The target was a DUF4097 domain-containing protein from Cystobacterineae, and the sequence used may represent a single domain of it. The site lay mostly on β-strands and adjoining loops, where acidic side chains were interspersed with serines, alanines and valines.

Target sequence: MVKVPRDSSLEASSVNAPVKVSGVAGEQEVSVVAGDVSVKGSRGNLEVAAVSGNVELVPESLADTEVSTVSGNVKLKLPKGAGANVQFSSVGGTFNGRDVSLGSSSKKYGNGEHDVEVSTVGGALDVQSE

The binder was a nanobody (VHH) with this starting sequence: EVQLVESGGGLVQPGGSLRLSCAASGFPSSRSSLSWVRQAPGKGLEWIGRISSLGRTDYNPSLKSLVTISRDNSKNTLYLQMNSLRAEDTATYYCAKGAWIRIGGHPILILPFYWGQGTTVTVSS

Predicted structure:
Amino acid sequence: MVKVPRDSSLEASSVNAPVKVSGVAGEQEVSVVAGDVSVKGSRGNLEVAAVSGNVELVPESLADTEVSTVSGNVKLKLPKGAGANVQFSSVGGTFNGRDVSLGSSSKKYGNGEHDVEVSTVGGALDVQSE
Amino acid sequence: EVQLVESGGGLVQPGGSLRLSCAASGFPSSRSSLSWVRQAPGKGLEWIGRISSLGRTDYNPSLKSLVTISRDNSKNTLYLQMNSLRAEDTATYYCAKGAWIRIGGHPILILPFYWGQGTTVTVSS
């Protein structure tokens, strides 16, 4: 039987190739230019940066999260019952379909336990909760 | 609202040291990526380094031996320690919050969304 280290951390970067990470329990830092990022099953703090690549985050348990993009879109699927304080800053992006121009918008999910920061020039943030 | 206020600049002699401070508010500064940038008179912006939301520091390779970035979470303050200062280090220094990426281990500044008004360092005998 092969066991995956539960406390392992990850640093990954790419220009054009997609970055797909699954089941990492430790902190993750992922940077891309054009390739898409998919982080699933995470339990630790996340830092993700993308220029035009899109970012999908599907944590197993939510932790503090920072995402930065230029035009890439961000999708965050919150685990059931997760508490998040989401702050979105943009020049001309959207947060859950609403324009945020030259400023920021915040939304609290659940008890707001974890900080989620998303910054973009013109990308969209879609936060899905259940 | 996000606010960044730099301080600690002034006149310093060549070979001297100086610690700059950036007081941060309006966001969870202990869990946010923050950068130092500078602008010498008549020059463009030069990225100095950053501390990531995960605590990792990255530096401009040309400045790496001269600078250290740290953060005091109890004071919501970012620091830039500068040593062995030279006349070419004369600049206005800014603390910045924004987006950047790393490509092949090389940091590339994308765009600071917020920065302060800066603090001026003059290195002169």

All structures were computed, and each outcome reflects a prediction about the interface, not a measured affinity. Residues were numbered sequentially along each chain, without an antibody numbering scheme. Every substitution was made in the binder, and each mutant was compared with the parent sequence, meaning the best design up to that point.

Substituting arginine 31 to isoleucine in CDR1 and alanine 99 to leucine in CDR3 was predicted to stabilize the complex. Ala99 had scarcely reached target Ser68 and Thr69, whereas leucine packed against both and against Val51, plausibly filling space above these short side chains. Ile31 gave up a salt bridge to target Asp64 but lay against Asp64 and Asp115. Neither substitution was tested alone, and both entered the parent sequence.

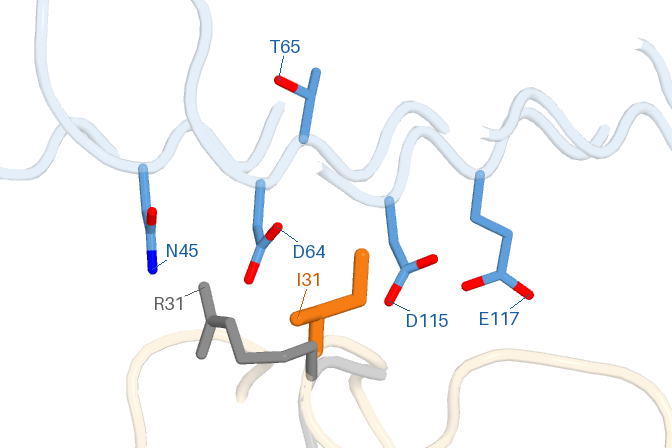
Arginine 31 to isoleucine near target Asp64, Asp115 and Glu117, with the old side chain gray, the new one orange and target residues blue. In every panel, a dashed line is a polar contact in that particular model; only those that persist from model to model count as bonds in the text.

With leucine 54 to threonine and arginine 56 to asparagine, both in CDR2, predicted binding was greatly reduced. Leu54 had rested on target Glu27, Glu29 and Asn45, and Arg56 had formed salt bridges with target Glu11 and Glu29. The mutant could not be placed reliably, so the loss of packing and charge pairing was only an inferred cause.

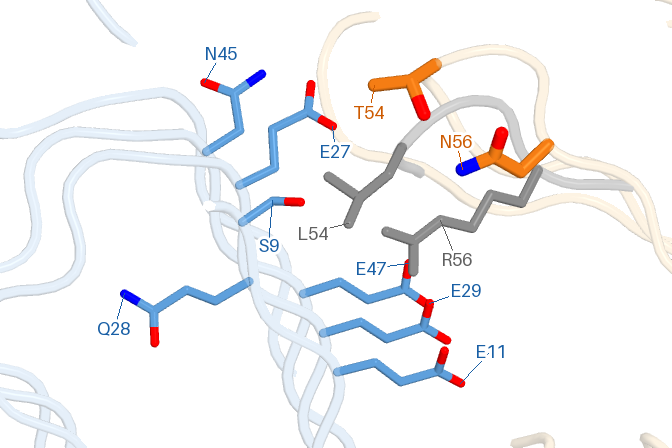
Leucine 54 to threonine and arginine 56 to asparagine, overlaid on the parent pose near target Glu11, Glu27, Glu29 and Asn45.

The mutant combining serine 32 to arginine in CDR1 with isoleucine 101 to leucine and proline 107 to leucine in CDR3 was predicted to destabilize the complex. Ser32 had hydrogen-bonded to target Glu117, while arginine only grazed Glu66 and found no salt bridge. Leu101 kept target Ser31 and Ala49 but exchanged Val51 for Val33. Position 107 made no lasting contact in either form.

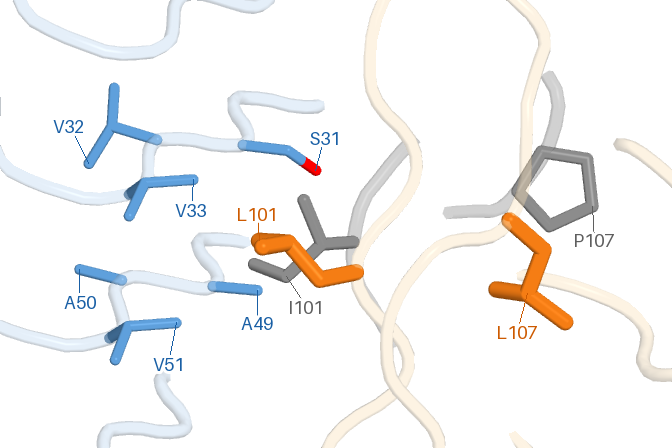
Isoleucine 101 to leucine and proline 107 to leucine, with target Ser31, Val33, Ala49 and Val51.

For isoleucine 31 to lysine, leucine 54 to phenylalanine and isoleucine 101 to leucine, the predicted effect was positive. Lys31 retained the packing on target Asp64 and Asp115 and added salt bridges to both. Phe54 spread across target Glu27, Gln28, Asn45, Leu46 and Glu47, while Leu101 kept only target Val51. Complementary charge and a broad ring may both have helped, and all three substitutions were carried forward.

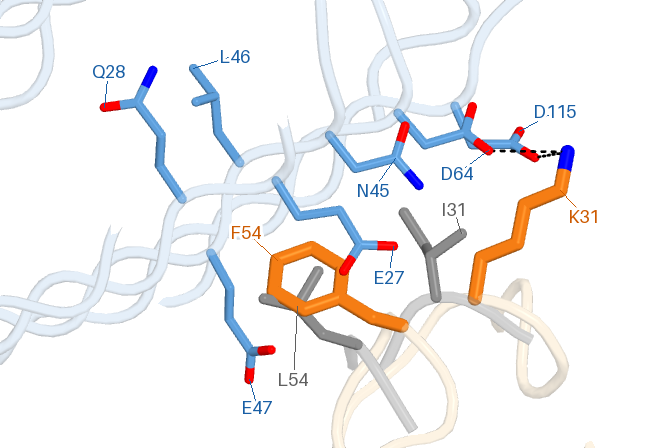
Leucine 54 to phenylalanine and isoleucine 31 to lysine, with target Glu27, Asn45, Glu47, Asp64 and Asp115.

Changing phenylalanine 27 to isoleucine, serine 52 to tyrosine and leucine 111 to isoleucine, one in each CDR, was predicted to be highly damaging. Tyr52 gained a hydrogen bond to target Glu29 and packed on Glu47, which serine had only brushed. Positions 27 and 111 had little contact to lose. Elsewhere, binder Gly26, Pro28 and Lys31 lost contacts with target Gln87, Asp115 and Asp64, respectively, suggesting that a loosened CDR1 outweighed the local gain.

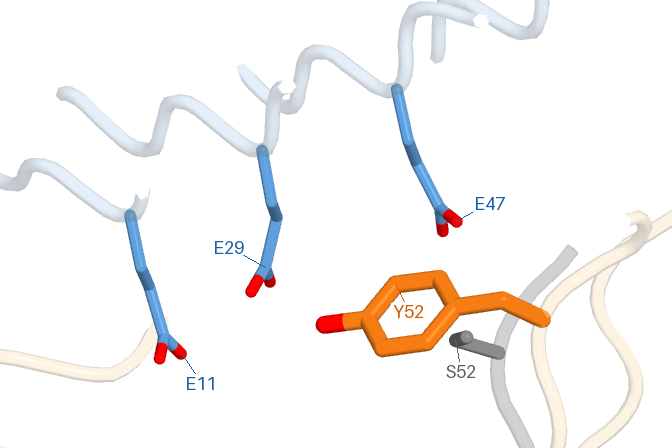
Serine 52 to tyrosine beside target Glu11, Glu29 and Glu47.

Predicted binding was essentially unchanged by serine 29 to valine, serine 32 to arginine and tryptophan 100 to phenylalanine. Arg32 formed salt bridges with target Asp115 and Glu117, although binder Lys31 lost its own bridge to Asp115. In CDR3, Trp100 had covered target Glu29, Ser31, Glu47 and Ala49 and hydrogen-bonded to Glu47, whereas the smaller ring only skimmed this patch. Position 29 stayed off the interface. Gains and losses apparently cancelled, and the parent sequence was retained.

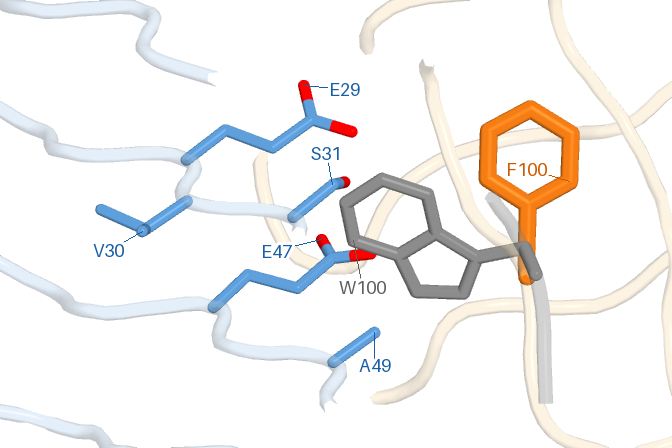
Tryptophan 100 to phenylalanine near target Glu29, Ser31, Glu47 and Ala49.

Serine 32 to arginine paired with proline 107 to leucine was predicted to destabilize the complex severely. Arg32 replaced a hydrogen bond to target Glu117 with a salt bridge, but binder Lys31 lost its hold on target Asp64, and binder Gly26 its backbone hydrogen bond to target Gln87. Leu107 had no stable contact. Removing proline may have made CDR3 more flexible, although the contacts could not establish this.

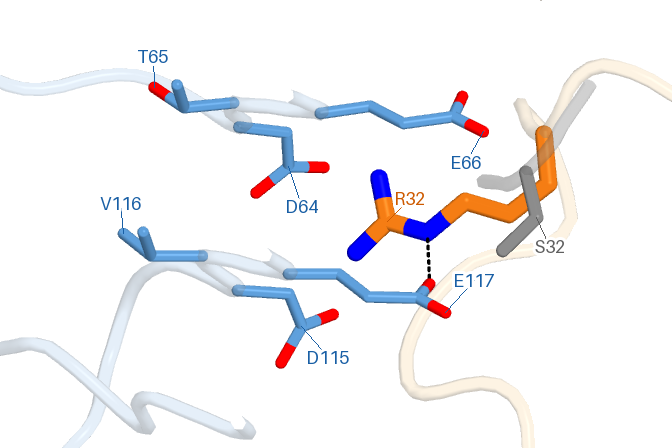
Serine 32 to arginine among target Asp64, Glu66, Asp115 and Glu117.

The predicted effect of serine 32 to glutamate, phenylalanine 54 to arginine and phenylalanine 113 to tyrosine was strongly negative. No dependable binding pose emerged. Glutamate would have put a negative charge where serine had bonded to target Glu117, making repulsion plausible. However, the mutant also removed the broadly packed Phe54 ring and added a hydroxyl to the CDR3 ring that had rested on target Ser119.

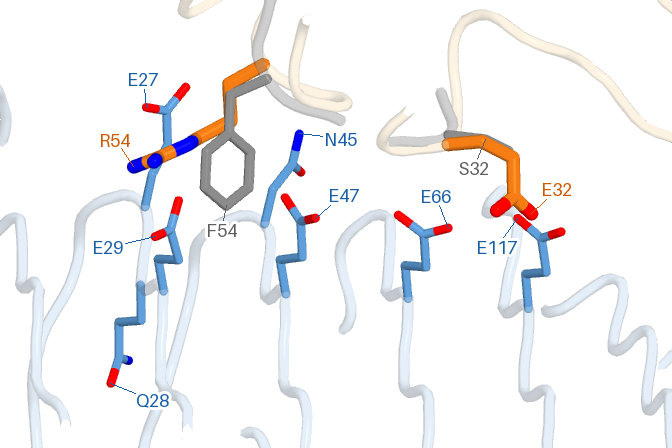
Phenylalanine 54 to arginine and serine 32 to glutamate, superimposed on the parent pose near target Glu27, Glu47, Glu66 and Glu117.

Together, lysine 31 to asparagine, tryptophan 100 to arginine and arginine 102 to histidine sharply reduced predicted binding. Lys31 had paired with target Asp64 and Asp115, and Arg102 in CDR3 with target Glu11 and Glu29. Their shorter, largely neutral replacements probably could not sustain these salt bridges, and a new charge in place of the Trp100 ring did not compensate. The mutant's pose was too uncertain to confirm this reading.

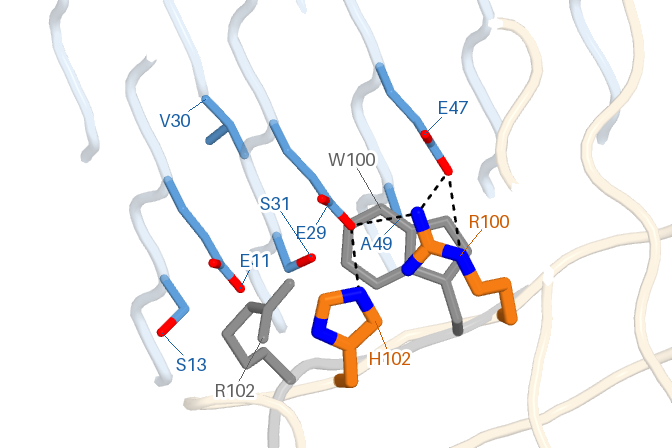
Tryptophan 100 to arginine and arginine 102 to histidine, with target Glu11, Glu29, Ser31 and Glu47.

Substituting phenylalanine 27 to arginine, serine 33 to lysine and phenylalanine 54 to proline was predicted to be very damaging. The binder shifted, and although Arg27 hydrogen-bonded to target Gln87, Pro54 preserved little of the aromatic packing. Lys33 lost the hydrogen bonds that serine had made to target Glu47 and Glu66, and binder Ser53 lost its backbone bond to Glu47. Despite the acidic surroundings, position 33 may have lacked room for lysine.

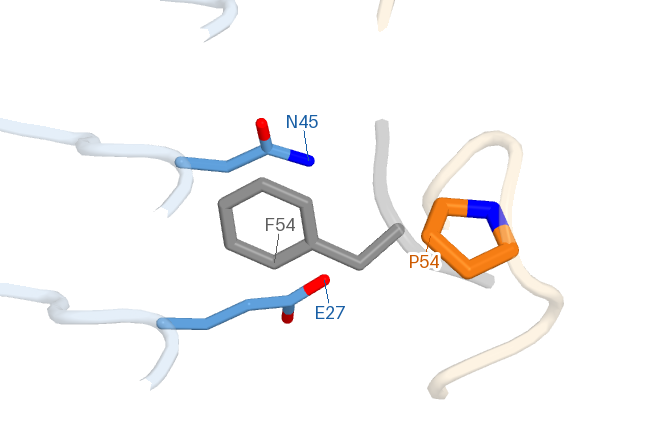
Phenylalanine 54 to proline near target Glu27 and Asn45, with the parent binder laid onto the new pose.

A mutant carrying proline 28 to arginine, leucine 99 to asparagine and tryptophan 100 to threonine showed greatly reduced predicted binding. In a shifted pose, Arg28 traded proline's packing for a salt bridge to target Asp115, and Asn99 hydrogen-bonded to target Ser68 and the Val48 backbone. Thr100 hardly reached the surface that tryptophan had covered, and binder Lys97 lost its bridge to target Glu66. The new polar contacts apparently could not make up for these losses.

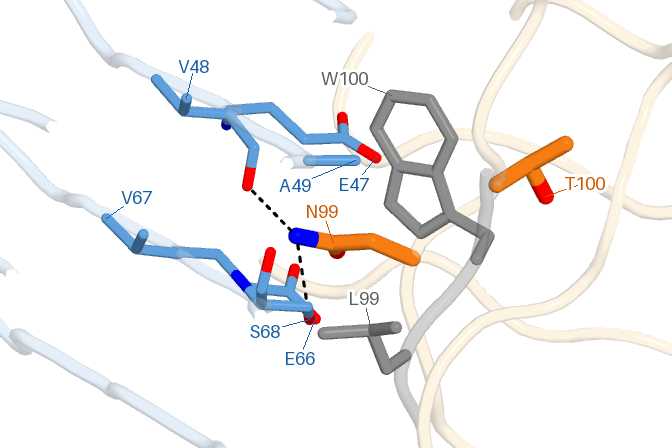
Leucine 99 to asparagine and tryptophan 100 to threonine near target Glu47, Val48, Glu66 and Ser68, with the parent binder laid onto the new pose.

Proline 28 to threonine, serine 32 to arginine and tryptophan 100 to phenylalanine had a negative predicted effect. Thr28 engaged target Gln87 instead of Asp115 and Glu117, Arg32 bridged to target Glu117, and Phe100 made only glancing contacts. Binder Lys31 lost its salt bridge to target Asp64 and its packing on both aspartates, which may have cost more than the arginine supplied.

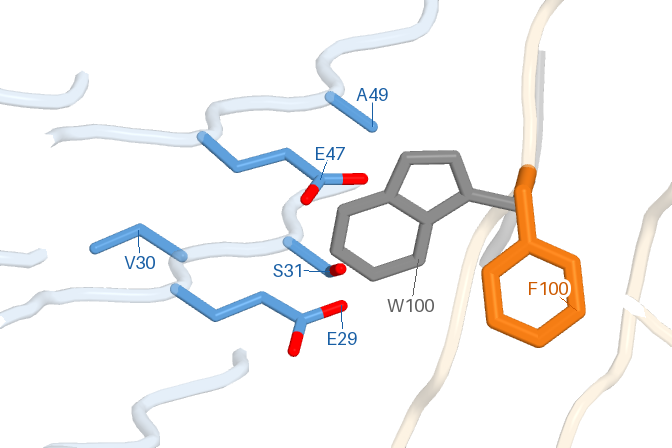
Tryptophan 100 to phenylalanine, drawn with target Glu29, Val30, Ser31, Glu47 and Ala49.

Lysine 31 to arginine with serine 32 to arginine was predicted to destabilize the complex. Arg31 bridged only to target Asp64, where lysine had also reached Asp115. Arg32 lay at the fringe of target Glu66 and Glu117, without serine's hydrogen bond. Adjacent bulky cations may have hindered each other, so that extra positive charge yielded less pairing.

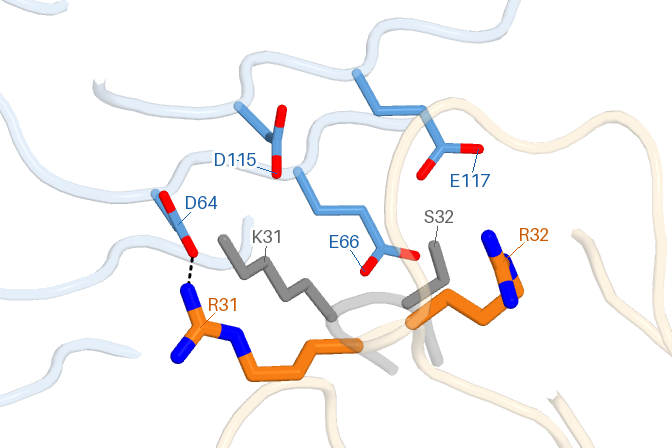
Lysine 31 to arginine and serine 32 to arginine beside target Asp64, Glu66, Asp115 and Glu117.

Tryptophan 100 to phenylalanine and leucine 111 to methionine were predicted to be tolerated, with no clear gain. Phe100 gave up the indole's packing and its hydrogen bond to target Glu47, while Met111 settled against target Val70, which leucine had only brushed. Binder Leu101 moved from target Val51 to Ser31 and Val32. This repacking may have offset the smaller ring, and neither substitution was kept.

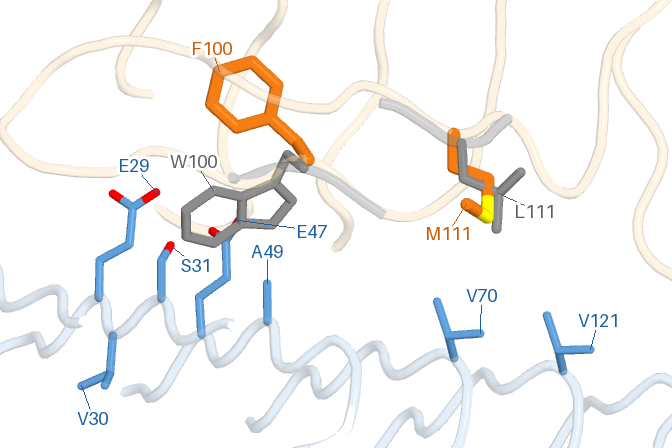
Tryptophan 100 to phenylalanine and leucine 111 to methionine, with target Ser31, Glu47, Ala49, Val70 and Val121.

The combination of serine 32 to arginine, tryptophan 100 to phenylalanine and leucine 109 to phenylalanine was predicted to be advantageous. Arg32 packed on target Glu117 and took over the Asp115 salt bridge from binder Lys31. Phe100 touched the target only lightly, but binder Leu101 gained packing on target Ser31 and Ala49, and binder Lys97 a hydrogen bond to target Ser68. Position 109 in CDR3 had no persistent contact before or after. Since Arg32 and Phe100 had brought no gain alongside other substitutions, the contacts did not fully explain this result. The mutant became the parent sequence.

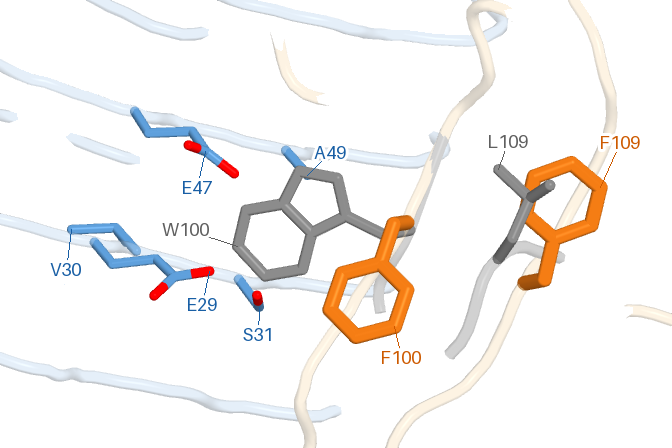
Tryptophan 100 to phenylalanine and leucine 109 to phenylalanine, with target Glu29, Ser31, Glu47 and Ala49.

Predicted binding was markedly reduced by arginine 56 to alanine, isoleucine 103 to valine and leucine 111 to valine. Ala56 could not form the salt bridge to target Glu11, and the shorter Val103 and Val111 lost their packing on target Ser31 and Val121, respectively. Binder Gly104 also lost its backbone hydrogen bond to target Ser13. Each truncation could have contributed.

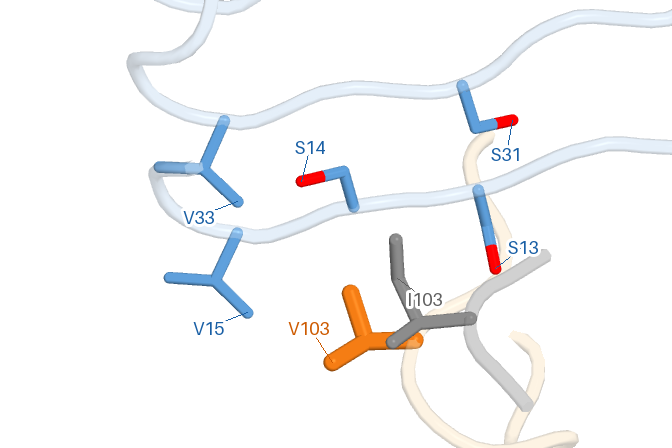
Isoleucine 103 to valine near target Ser13, Val15, Ser31 and Val33.

The best design was the mutant that introduced Arg32, Phe100 and Phe109 while inheriting Lys31, Phe54, Leu99 and Leu101. Its interface was modelled with confidence, and its predicted binding was greatly improved over the start.

Final sequence: EVQLVESGGGLVQPGGSLRLSCAASGFPSSKRSLSWVRQAPGKGLEWIGRISSFGRTDYNPSLKSLVTISRDNSKNTLYLQMNSLRAEDTATYYCAKGLFLRIGGHPIFILPFYWGQGTTVTVSS

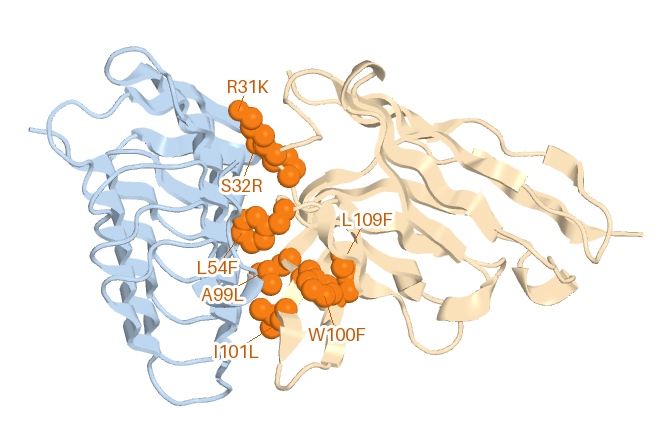
The whole final complex, with the target pale blue, the binder pale orange and side chains that differ from the start as orange spheres.

Overall, the predictions favored cations placed within reach of particular target carboxylates. Binder Lys31 paired with target Asp64, and likewise Arg32 with Asp115, Arg50 with Glu29 and Glu47, Arg56 with Glu11, Lys97 with Glu66 and Glu117, and Arg102 with Glu11 and Glu29. The favored binder also kept small hydrogen-bonding serines at 33 and 53, an aromatic ring at 54, and sizeable hydrophobic side chains at 99, 101, 103, 111 and 113 over the target's small residues. Position 100 accepted tryptophan or phenylalanine, whereas the outcome with Arg32 depended on the accompanying substitutions.

The predictions disfavored mutants that removed arginine from binder position 56 or 102, put an acid at 32 or lysine at 33, shortened the CDR3 aliphatic residues, or replaced proline at 28 or 107. Because substitutions were always tested in groups, these cautions remain inferences. Added charge or a new hydrogen bond was often not enough when neighboring contacts were lost.